# Designing a nanobody against a putative nucleoside 2-deoxyribosyltransferase

Target sequence: MKVYIAAGLFTIGQRITNELIYDKLKSKIPNLEIYLPQKNEAINSKENFADSVMIFRADYAELSNSDFLIAVLDDMDHGMLVELGIMFEQGKRIFALASDIRTQGRDNKQKYEAFLKDPFELQWQYFNLFAIGAIKESGGGIYTNIDDLVKAVKEYVEGTN

Starting nanobody (VHH, 122 residues): QVQLVESGGGLVQPGGSLRLSCAASGFISEVRSMGWYRQAPGKQRELVARFTRAGITAYADSVKGRFTISGDNAKNTVYLQMNSLKPEDTAVYYCNAYIRPEGKERGTDKYWGQGTQVTVSS

The two are predicted to dock like this:
Amino acid sequence: MKVYIAAGLFTIGQRITNELIYDKLKSKIPNLEIYLPQKNEAINSKENFADSVMIFRADYAELSNSDFLIAVLDDMDHGMLVELGIMFEQGKRIFALASDIRTQGRDNKQKYEAFLKDPFELQWQYFNLFAIGAIKESGGGIYTNIDDLVKAVKEYVEGTN
Amino acid sequence: QVQLVESGGGLVQPGGSLRLSCAASGFISEVRSMGWYRQAPGKQRELVARFTRAGITAYADSVKGRFTISGDNAKNTVYLQMNSLKPEDTAVYYCNAYIRPEGKERGTDKYWGQGTQVTVSS
């Protein structure tokens, strides 16, 4: 079983988050093969050049060779969304992390009242509903922390043997 | 019961050609993609080519320009045309598919064929 981790990879926070997911998966599911784009040495070689088509072809090949996707939704990264769409089209299951703390506090009446009075007082994380729909339609799920994500992935990997 | 039935393997000389086929049968709601993997002795299984319902293809670099994947969505069948075969193409070739069976509301299940031997030897 091989997983592709689709995420933004530009900021320190993004890269650290991706490494935490990678490390937890290796610890809990040691036989899982993991592709993490930020670790791809062919693209990051000392020659230091990969144009847009070279990057696309390399990652498209890795997506096609992977069995399922983990999508880090936190920044709604444009590249991650393209990877999500490709894997959905291939019929592959999508598991997602939505770790923004603004997914909490859904029972706070003051937040609802503020939003009802002014649409610019939205107090919760916005998600693109088409992306959310694709994850659900794939048969996967959306998790608010890495431990729950890894637990769901482990159950899937062990149940598809 | 969903099944994948492969055919077309065999022994061929270097530079020769083979055509593999794989048909999905059973209680199927939708075939989302089909493809071919191969495994040589002592090596890891690797993707050779994939074909999606929309007709989109992907190839391993080692087979580009020599192998062509195609499909017939109406027959739930995929074909792999293998030209200019080399000894390093010797492997067991497995059909793979992502299929939503009848009764499944969301997602697909992954299916494998039994494998067919391809041997390229002089």

The site on this putative enzyme includes a helical face (Tyr60, Ala61, Ser64, Asn65), a helix end and loop (Phe88 to Arg93), the loop residue Asp67, and Lys136 to Gly139. Numbering is sequential along each chain, not by an antibody scheme.

All structures and binding outcomes here are computed predictions, and none has been measured. Each variant edits the baseline, the best nanobody so far, and is compared with it.

## CDR1 and CDR3

What does p.Ser33Ala/p.Gly107Asp do? Ser33 in CDR1 rests against target Gln90 and hydrogen-bonds to its backbone, while Gly107 in CDR3 pairs backbone to backbone with target Glu137. The variant is expected to be a weaker binder, and it cannot be placed reliably. Alanine lacks the hydroxyl, and aspartate brings negative charge near a glutamate, so either edit could be responsible.

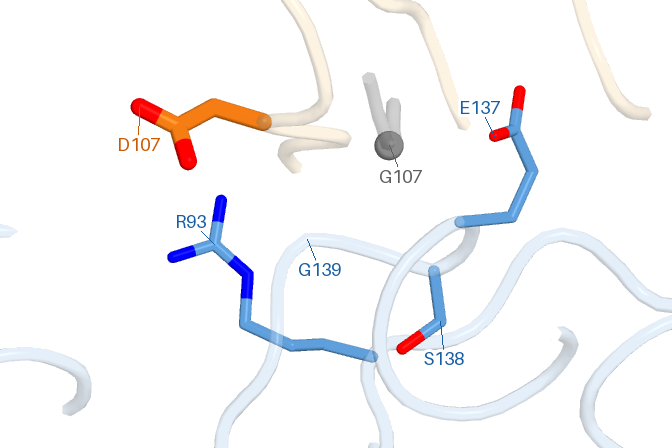
Binder edit p.Gly107Asp near target Arg93, Glu137 and Ser138, with the old side chain gray, the new one orange and target residues blue. Dashes in these pictures mark polar contacts in a single prediction; some don't hold up in repeat predictions, and the text doesn't count them.

How does p.Arg32Ser/p.Lys104Gln fare? Arg32 forms a salt bridge with target Glu89, hydrogen-bonds to the Phe88 backbone and lies against Gly91. Lys104 sits near the target's like-charged Arg93. A weaker binder is expected, with an uncertain pose. Serine has neither arginine's reach nor its charge, which probably outweighs any relief of repulsion at 104.

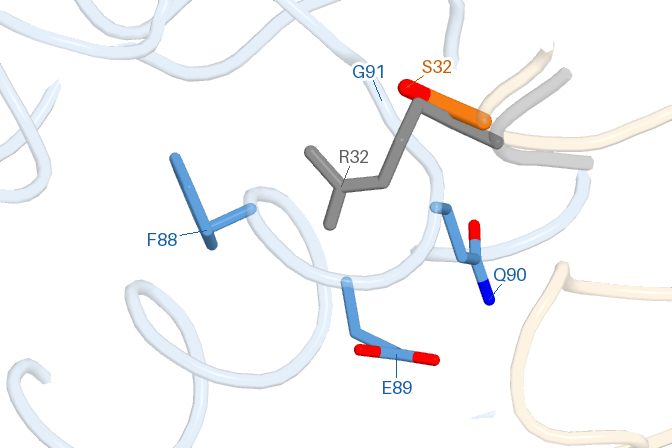
Binder edit p.Arg32Ser beside target Phe88, Glu89 and Gly91.

What happens with p.Tyr98Leu/p.Lys110Leu? Both original CDR3 residues engage target Asp67, Tyr98 by a hydrogen bond and Lys110 by a salt bridge. Tyr98 also covers target Gly91 and Lys92. The prediction is a weaker binder, without a dependable arrangement. Leucines offer no polar partner, which may leave the aspartate poorly satisfied.

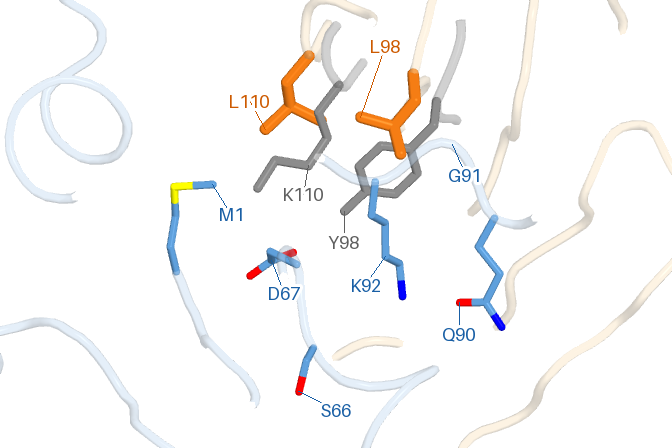
Binder edits p.Tyr98Leu/p.Lys110Leu near target Asp67, Gly91 and Lys92.

What is the effect of p.Ser33Gly/p.Arg106Met? Ser33 bonds to the target's Gln90 backbone, and Arg106 leans on target Glu137. This variant is expected to be a much weaker binder, and its position is unresolved. Glycine removes the hydroxyl and may loosen CDR1, while methionine removes positive charge beside an acid.

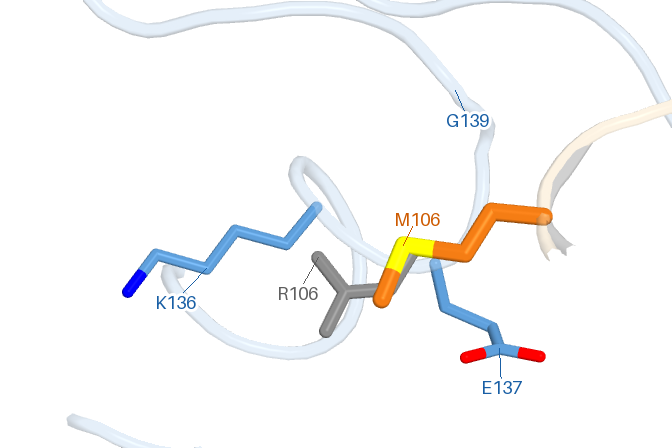
Binder edit p.Arg106Met near target Lys136, Glu137 and Gly139.

Where does p.Arg100Ile/p.Lys104Gln leave the design? Arg100 only grazes target Glu137, and Lys104 is close to target Arg93. Expected binding is about the same, and the baseline stays. Ile100 makes no lasting contact, Gln104 brushes Arg93, and binder Asp109 gains a salt bridge with that arginine. Both positions seem peripheral, although opposing effects could cancel.

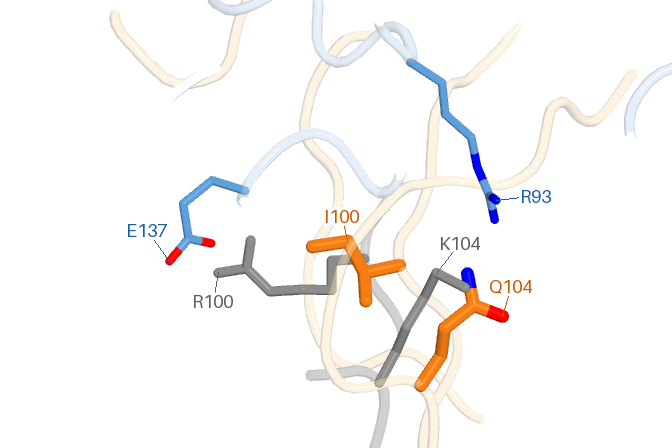
Binder edits p.Arg100Ile/p.Lys104Gln with target Arg93 and Glu137.

## CDR2 and the helical face

How does p.Thr57Lys/p.Ala58Tyr compare? In CDR2, Thr57 skims target Tyr60 and Ala58 sits against it. The variant is expected to be a much stronger binder and becomes the baseline. Lys57 remains marginal, whereas Tyr58 spreads across target Tyr60, Ala61 and Ser64. The ring probably covers helix surface that alanine cannot reach, though the two edits are not tested separately.

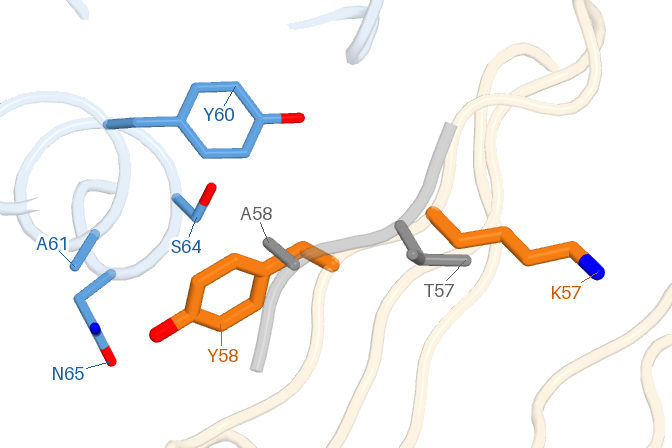
Binder edits p.Thr57Lys/p.Ala58Tyr beside target Tyr60, Ala61 and Ser64.

What follows from p.Arg53Lys/p.Tyr58Asp? Arg53 lightly contacts target Glu89, and Tyr58 spans the helical face. The result is a weaker predicted binder. Lys53 stays marginal, and Asp58 reaches only target Tyr60. Binder Tyr37 and Leu47 gain hydrogen bonds to the helix, but Leu47 loses its packing against target Asn65 and Tyr98 its bond to target Asp67. A short, charged side chain seems a poor substitute for the ring.

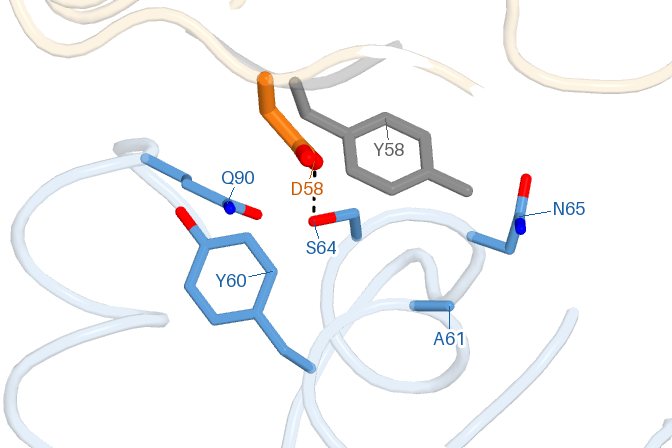
Binder edit p.Tyr58Asp beside target Tyr60, Ala61 and Ser64.

## Around target Glu89, Gln90 and Glu137

What does p.Ser33Asp/p.Arg106Gln bring? Ser33 bonds to the target's Gln90 backbone, and in this baseline Arg106 lies along target Lys136 and Glu137. A much weaker binder is expected, and no trustworthy pose emerges. Aspartate cannot donate a hydrogen bond to a backbone carbonyl as serine can, and glutamine gives up the charge that complements Glu137.

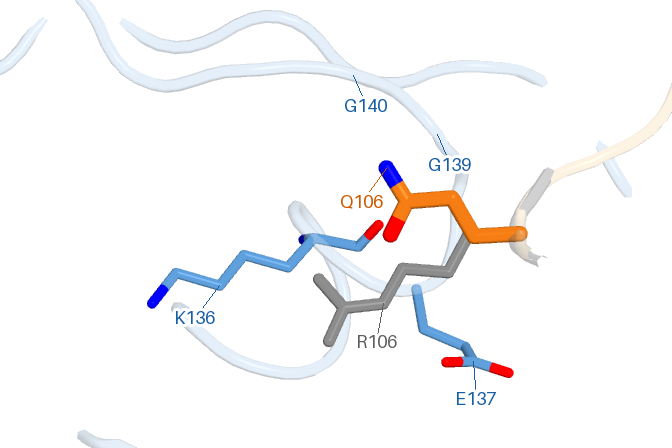
Binder edit p.Arg106Gln, laid onto the baseline's pose, near target Lys136 and Glu137.

How about p.Arg32Tyr/p.Tyr58Val? Arg32 engages target Phe88, Glu89 and Gly91, while Tyr58 covers Tyr60, Ala61 and Ser64 of the target. The pair is expected to make a much weaker binder. Tyr32 touches Gln90 and Gly91 without the salt bridge, and Val58 misses Ala61. Binder Arg53 takes up a salt bridge with Glu89, but Thr52 and Ala54 lose their hydrogen bonds to it, so the rearrangement apparently fails to compensate.

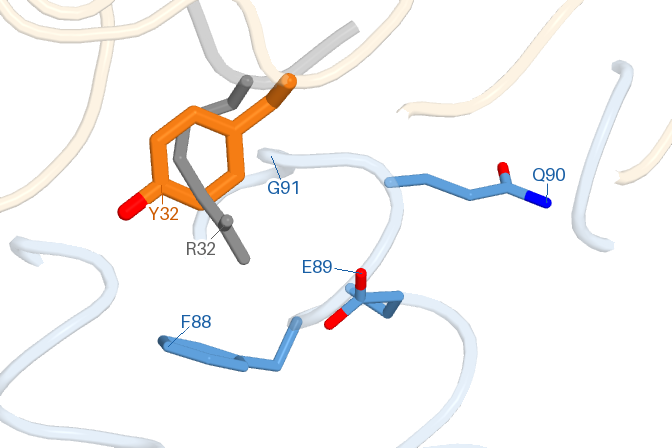
Binder edit p.Arg32Tyr beside target Phe88, Glu89, Gln90 and Gly91.

What comes of p.Tyr58Trp/p.Asp109Tyr? Tyr58 lies across the target helix, and Asp109 just reaches target Arg93. The variant is predicted to be a much weaker binder. Both replacements touch the same residues as before, yet binder Arg32 loses its salt bridge with target Glu89. Added bulk may disturb the fit, but the local contacts do not explain the size of the drop.

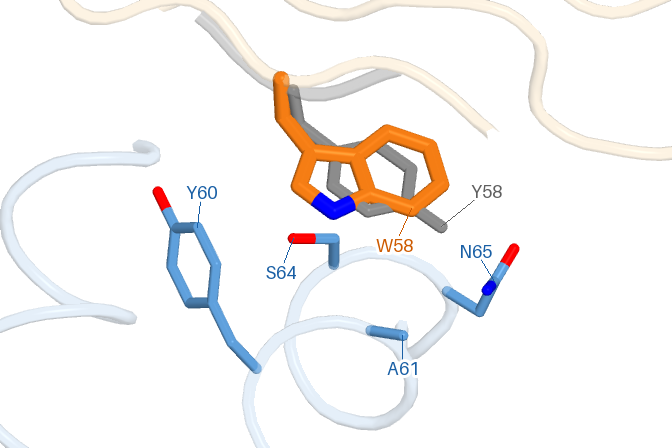
Binder edit p.Tyr58Trp beside target Tyr60, Ala61 and Ser64.

What happens under p.Thr52Lys/p.Gly107Ser? Thr52 nestles against target Glu89 and Gln90, hydrogen-bonding to the former, and Gly107 pairs with the target's Glu137 backbone. The expectation is a much weaker binder, with no settled placement. Lysine may be too long for threonine's space despite the nearby acid, and any side chain at 107 may hinder the backbone pairing.

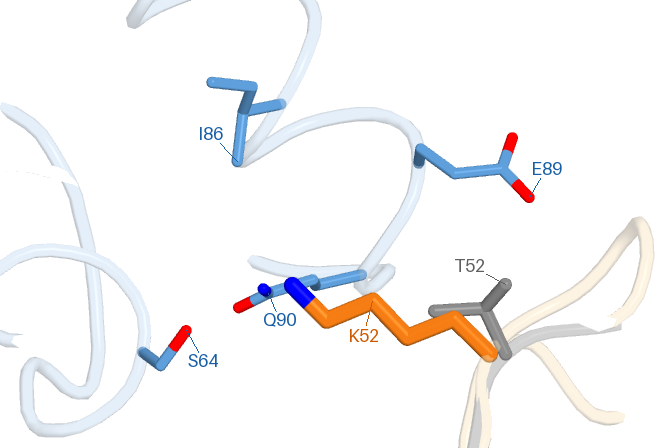
Binder edit p.Thr52Lys, laid onto the baseline's pose, near target Glu89 and Gln90.

How does p.Ser33Ile/p.Tyr98Lys turn out? Ser33 bonds to target Gln90, while Tyr98 bonds to target Asp67 and covers Gly91 and Lys92. Again a much weaker binder is expected, and its pose is unreliable. Isoleucine puts nonpolar bulk where a hydroxyl fits, and lysine trades a flat ring for positive charge beside target Lys92.

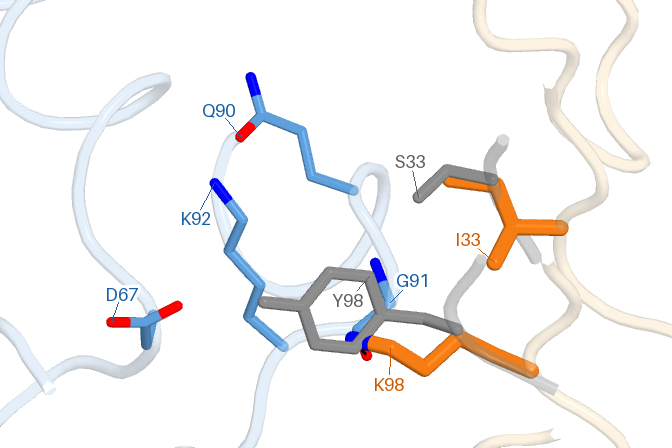
Binder edits p.Ser33Ile/p.Tyr98Lys near target Asp67, Gln90, Gly91 and Lys92.

What changes with p.Arg32Lys/p.Ala54Phe? Both original residues engage target Glu89, Arg32 through its salt bridge and Ala54 through a backbone hydrogen bond. This design is expected to be a much weaker binder. Lys32 retains only the contact with target Gly91. Phe54 presses against Glu89 without the hydrogen bond, and binder Ile56 loses contact there. Charge alone may not replace arginine's forked, hydrogen-bonding tip, and the phenyl ring may crowd the glutamate.

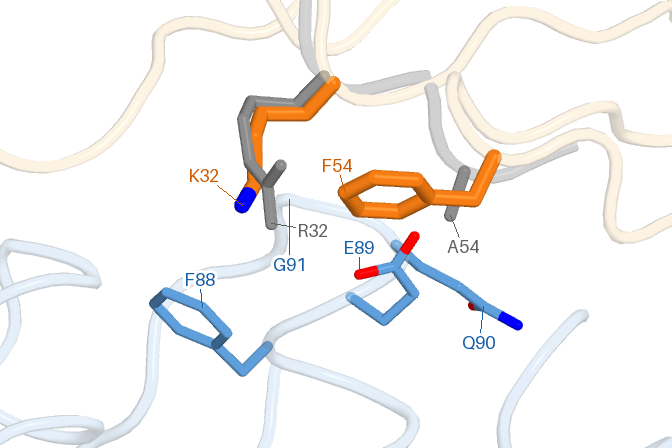
Binder edits p.Arg32Lys/p.Ala54Phe around target Phe88, Glu89 and Gly91.

## The target's Gly91 loop and its neighbors

What does p.Arg53Lys/p.Tyr98His do? Arg53 grazes target Glu89, and Tyr98 spans target Asp67, Gly91 and Lys92. The prediction is a much weaker binder. Lys53 still only grazes Glu89, while His98 keeps Gly91 and Lys92 but loses the Asp67 bond. Binder Leu47 and Thr108 also lose packing against target Asn65 and Gly91, respectively, suggesting that the smaller ring supports the interface less well.

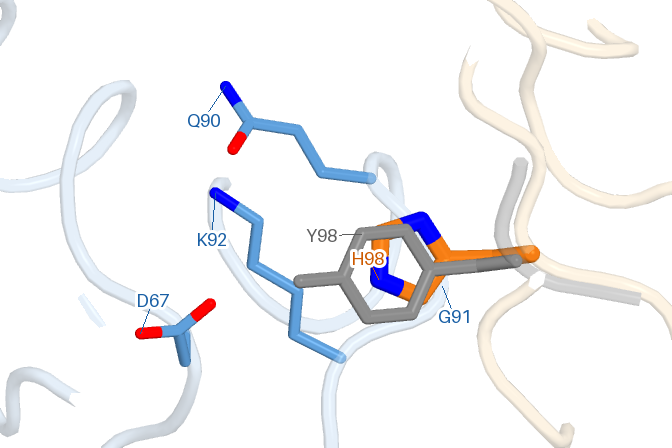
Binder edit p.Tyr98His near target Asp67, Gly91 and Lys92.

How does p.Arg50Gln/p.Thr108Asn perform? Arg50 rests against target Gln90, close to the positive Lys92. Thr108 touches target Gly91, bonds to its backbone, and uses its own backbone to bond to target Arg93. The variant is expected to be a stronger binder and is carried forward as the baseline. Gln50 keeps the Gln90 contact without the like-charge pairing, a plausible source of the gain. Asn108 keeps only the Gly91 hydrogen bond, and Tyr98's bond to target Asp67 disappears, so that bond seems dispensable.

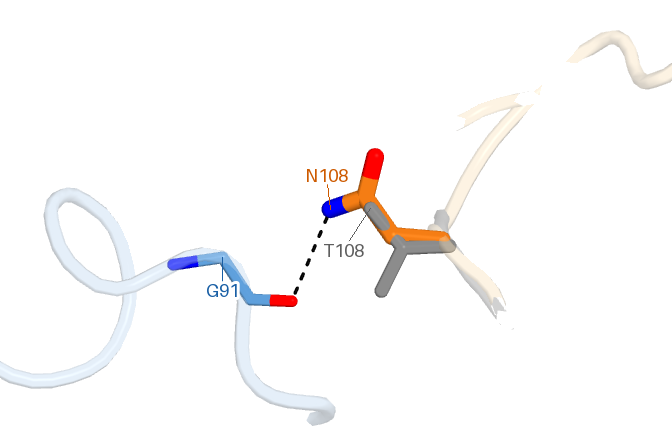
Binder edit p.Thr108Asn beside target Gly91.

What results from p.Gln50Arg/p.Tyr58Ala? Gln50 contacts target Gln90, and Tyr58 covers the helical face. With both starting residues restored, a much weaker binder is expected. Arg50 again approaches target Lys92, and Ala58 reaches only target Tyr60. Repulsion and lost coverage probably outweigh the return of Tyr98's bond to target Asp67.

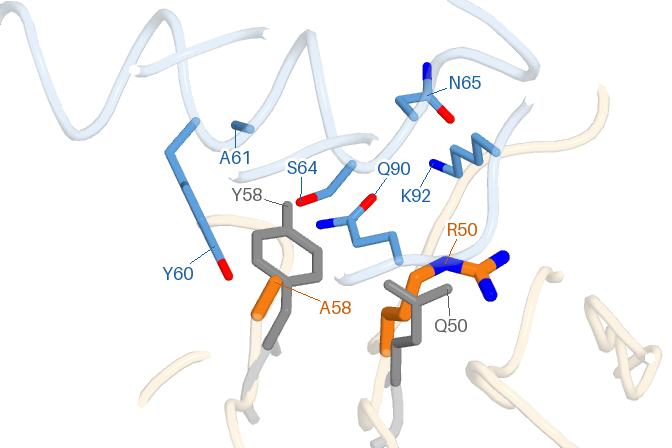
Binder edits p.Gln50Arg/p.Tyr58Ala near target Tyr60, Ala61, Ser64, Gln90 and Lys92.

How does p.Tyr58Phe/p.Tyr98His compare? Tyr58 lies over the target helix, and Tyr98 over target Gly91 and Lys92. This variant is expected to be a much weaker binder. Phe58 keeps the same neighbors and His98 adds a bond to the target's Gln90 backbone, but the pose shifts. Binder Leu47 and Thr52 lose packing against target Asn65 and Gln90, respectively. Histidine appears in the earlier large drop too, so the missing hydroxyl at 58 need not be the cause.

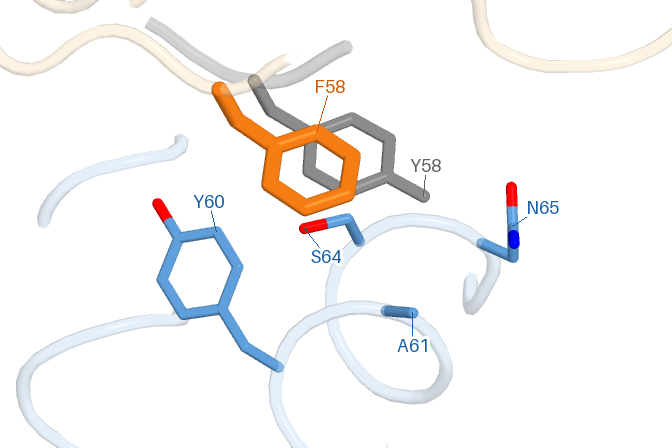
Binder edit p.Tyr58Phe beside target Tyr60, Ala61 and Ser64.

What is the effect of p.Gln50Arg/p.Arg106Gly? Gln50 touches target Gln90, and Arg106 lies along target Lys136 and Glu137. A much weaker binder is predicted. Arg50 brings back the like charge near target Lys92, while Gly106 only skims target Glu137 and Gly139. Renewed repulsion and lost packing may both contribute.

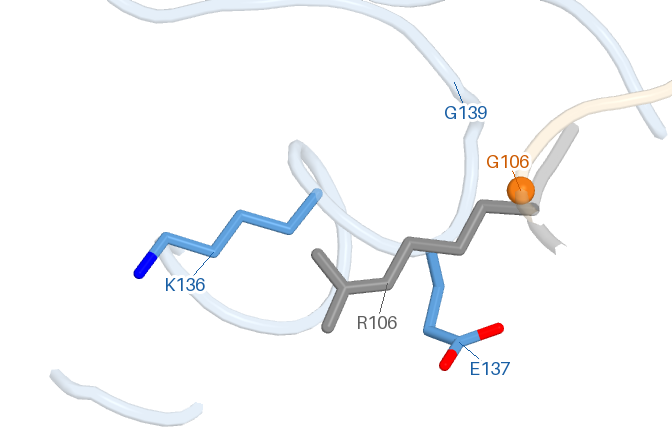
Binder edit p.Arg106Gly near target Lys136, Glu137 and Gly139.

## The whole interface

The best design overall carries p.Arg50Gln/p.Thr57Lys/p.Ala58Tyr/p.Thr108Asn. It is expected to be a much stronger binder than the starting nanobody, and its interface is modelled with confidence.

Final sequence: QVQLVESGGGLVQPGGSLRLSCAASGFISEVRSMGWYRQAPGKQRELVAQFTRAGIKYYADSVKGRFTISGDNAKNTVYLQMNSLKPEDTAVYYCNAYIRPEGKERGNDKYWGQGTQVTVSS

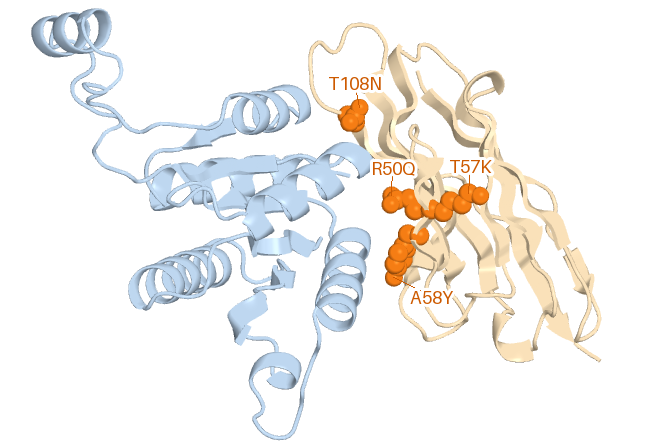
The final complex, with the target pale blue, the binder pale orange and side chains that differ from the start as orange spheres.

What does this target want from a binder? Since every variant pairs two edits, preferences at single positions are inferences.

Around target Glu89 and Gln90, the predictions favor arginine at binder position 32, small hydroxyl-bearing side chains at 33 and 52, and alanine at 54. At 50 they favor neutral glutamine, which avoids positive charge beside target Lys92.

On the helical face they favor Tyr58 across target Tyr60, Ala61 and Ser64, with framework Leu47 alongside. In CDR3 they favor Tyr98 over target Gly91 and Lys92, and a long, basic Arg106 and a bare Gly107 at target Glu137. The best design also has Asn108 bonded to the target's Gly91 backbone and Lys110 paired with target Asp67. Binder positions 100 and 104 appear more tolerant.

The predictions argue against shrinking the rings at 58 and 98, adding bulk at 33, 52, 54 or 107, and removing the arginines at 32 and 106. Even close substitutes, such as lysine for Arg32 or tryptophan for Tyr58, appear only in variants expected to bind much more weakly.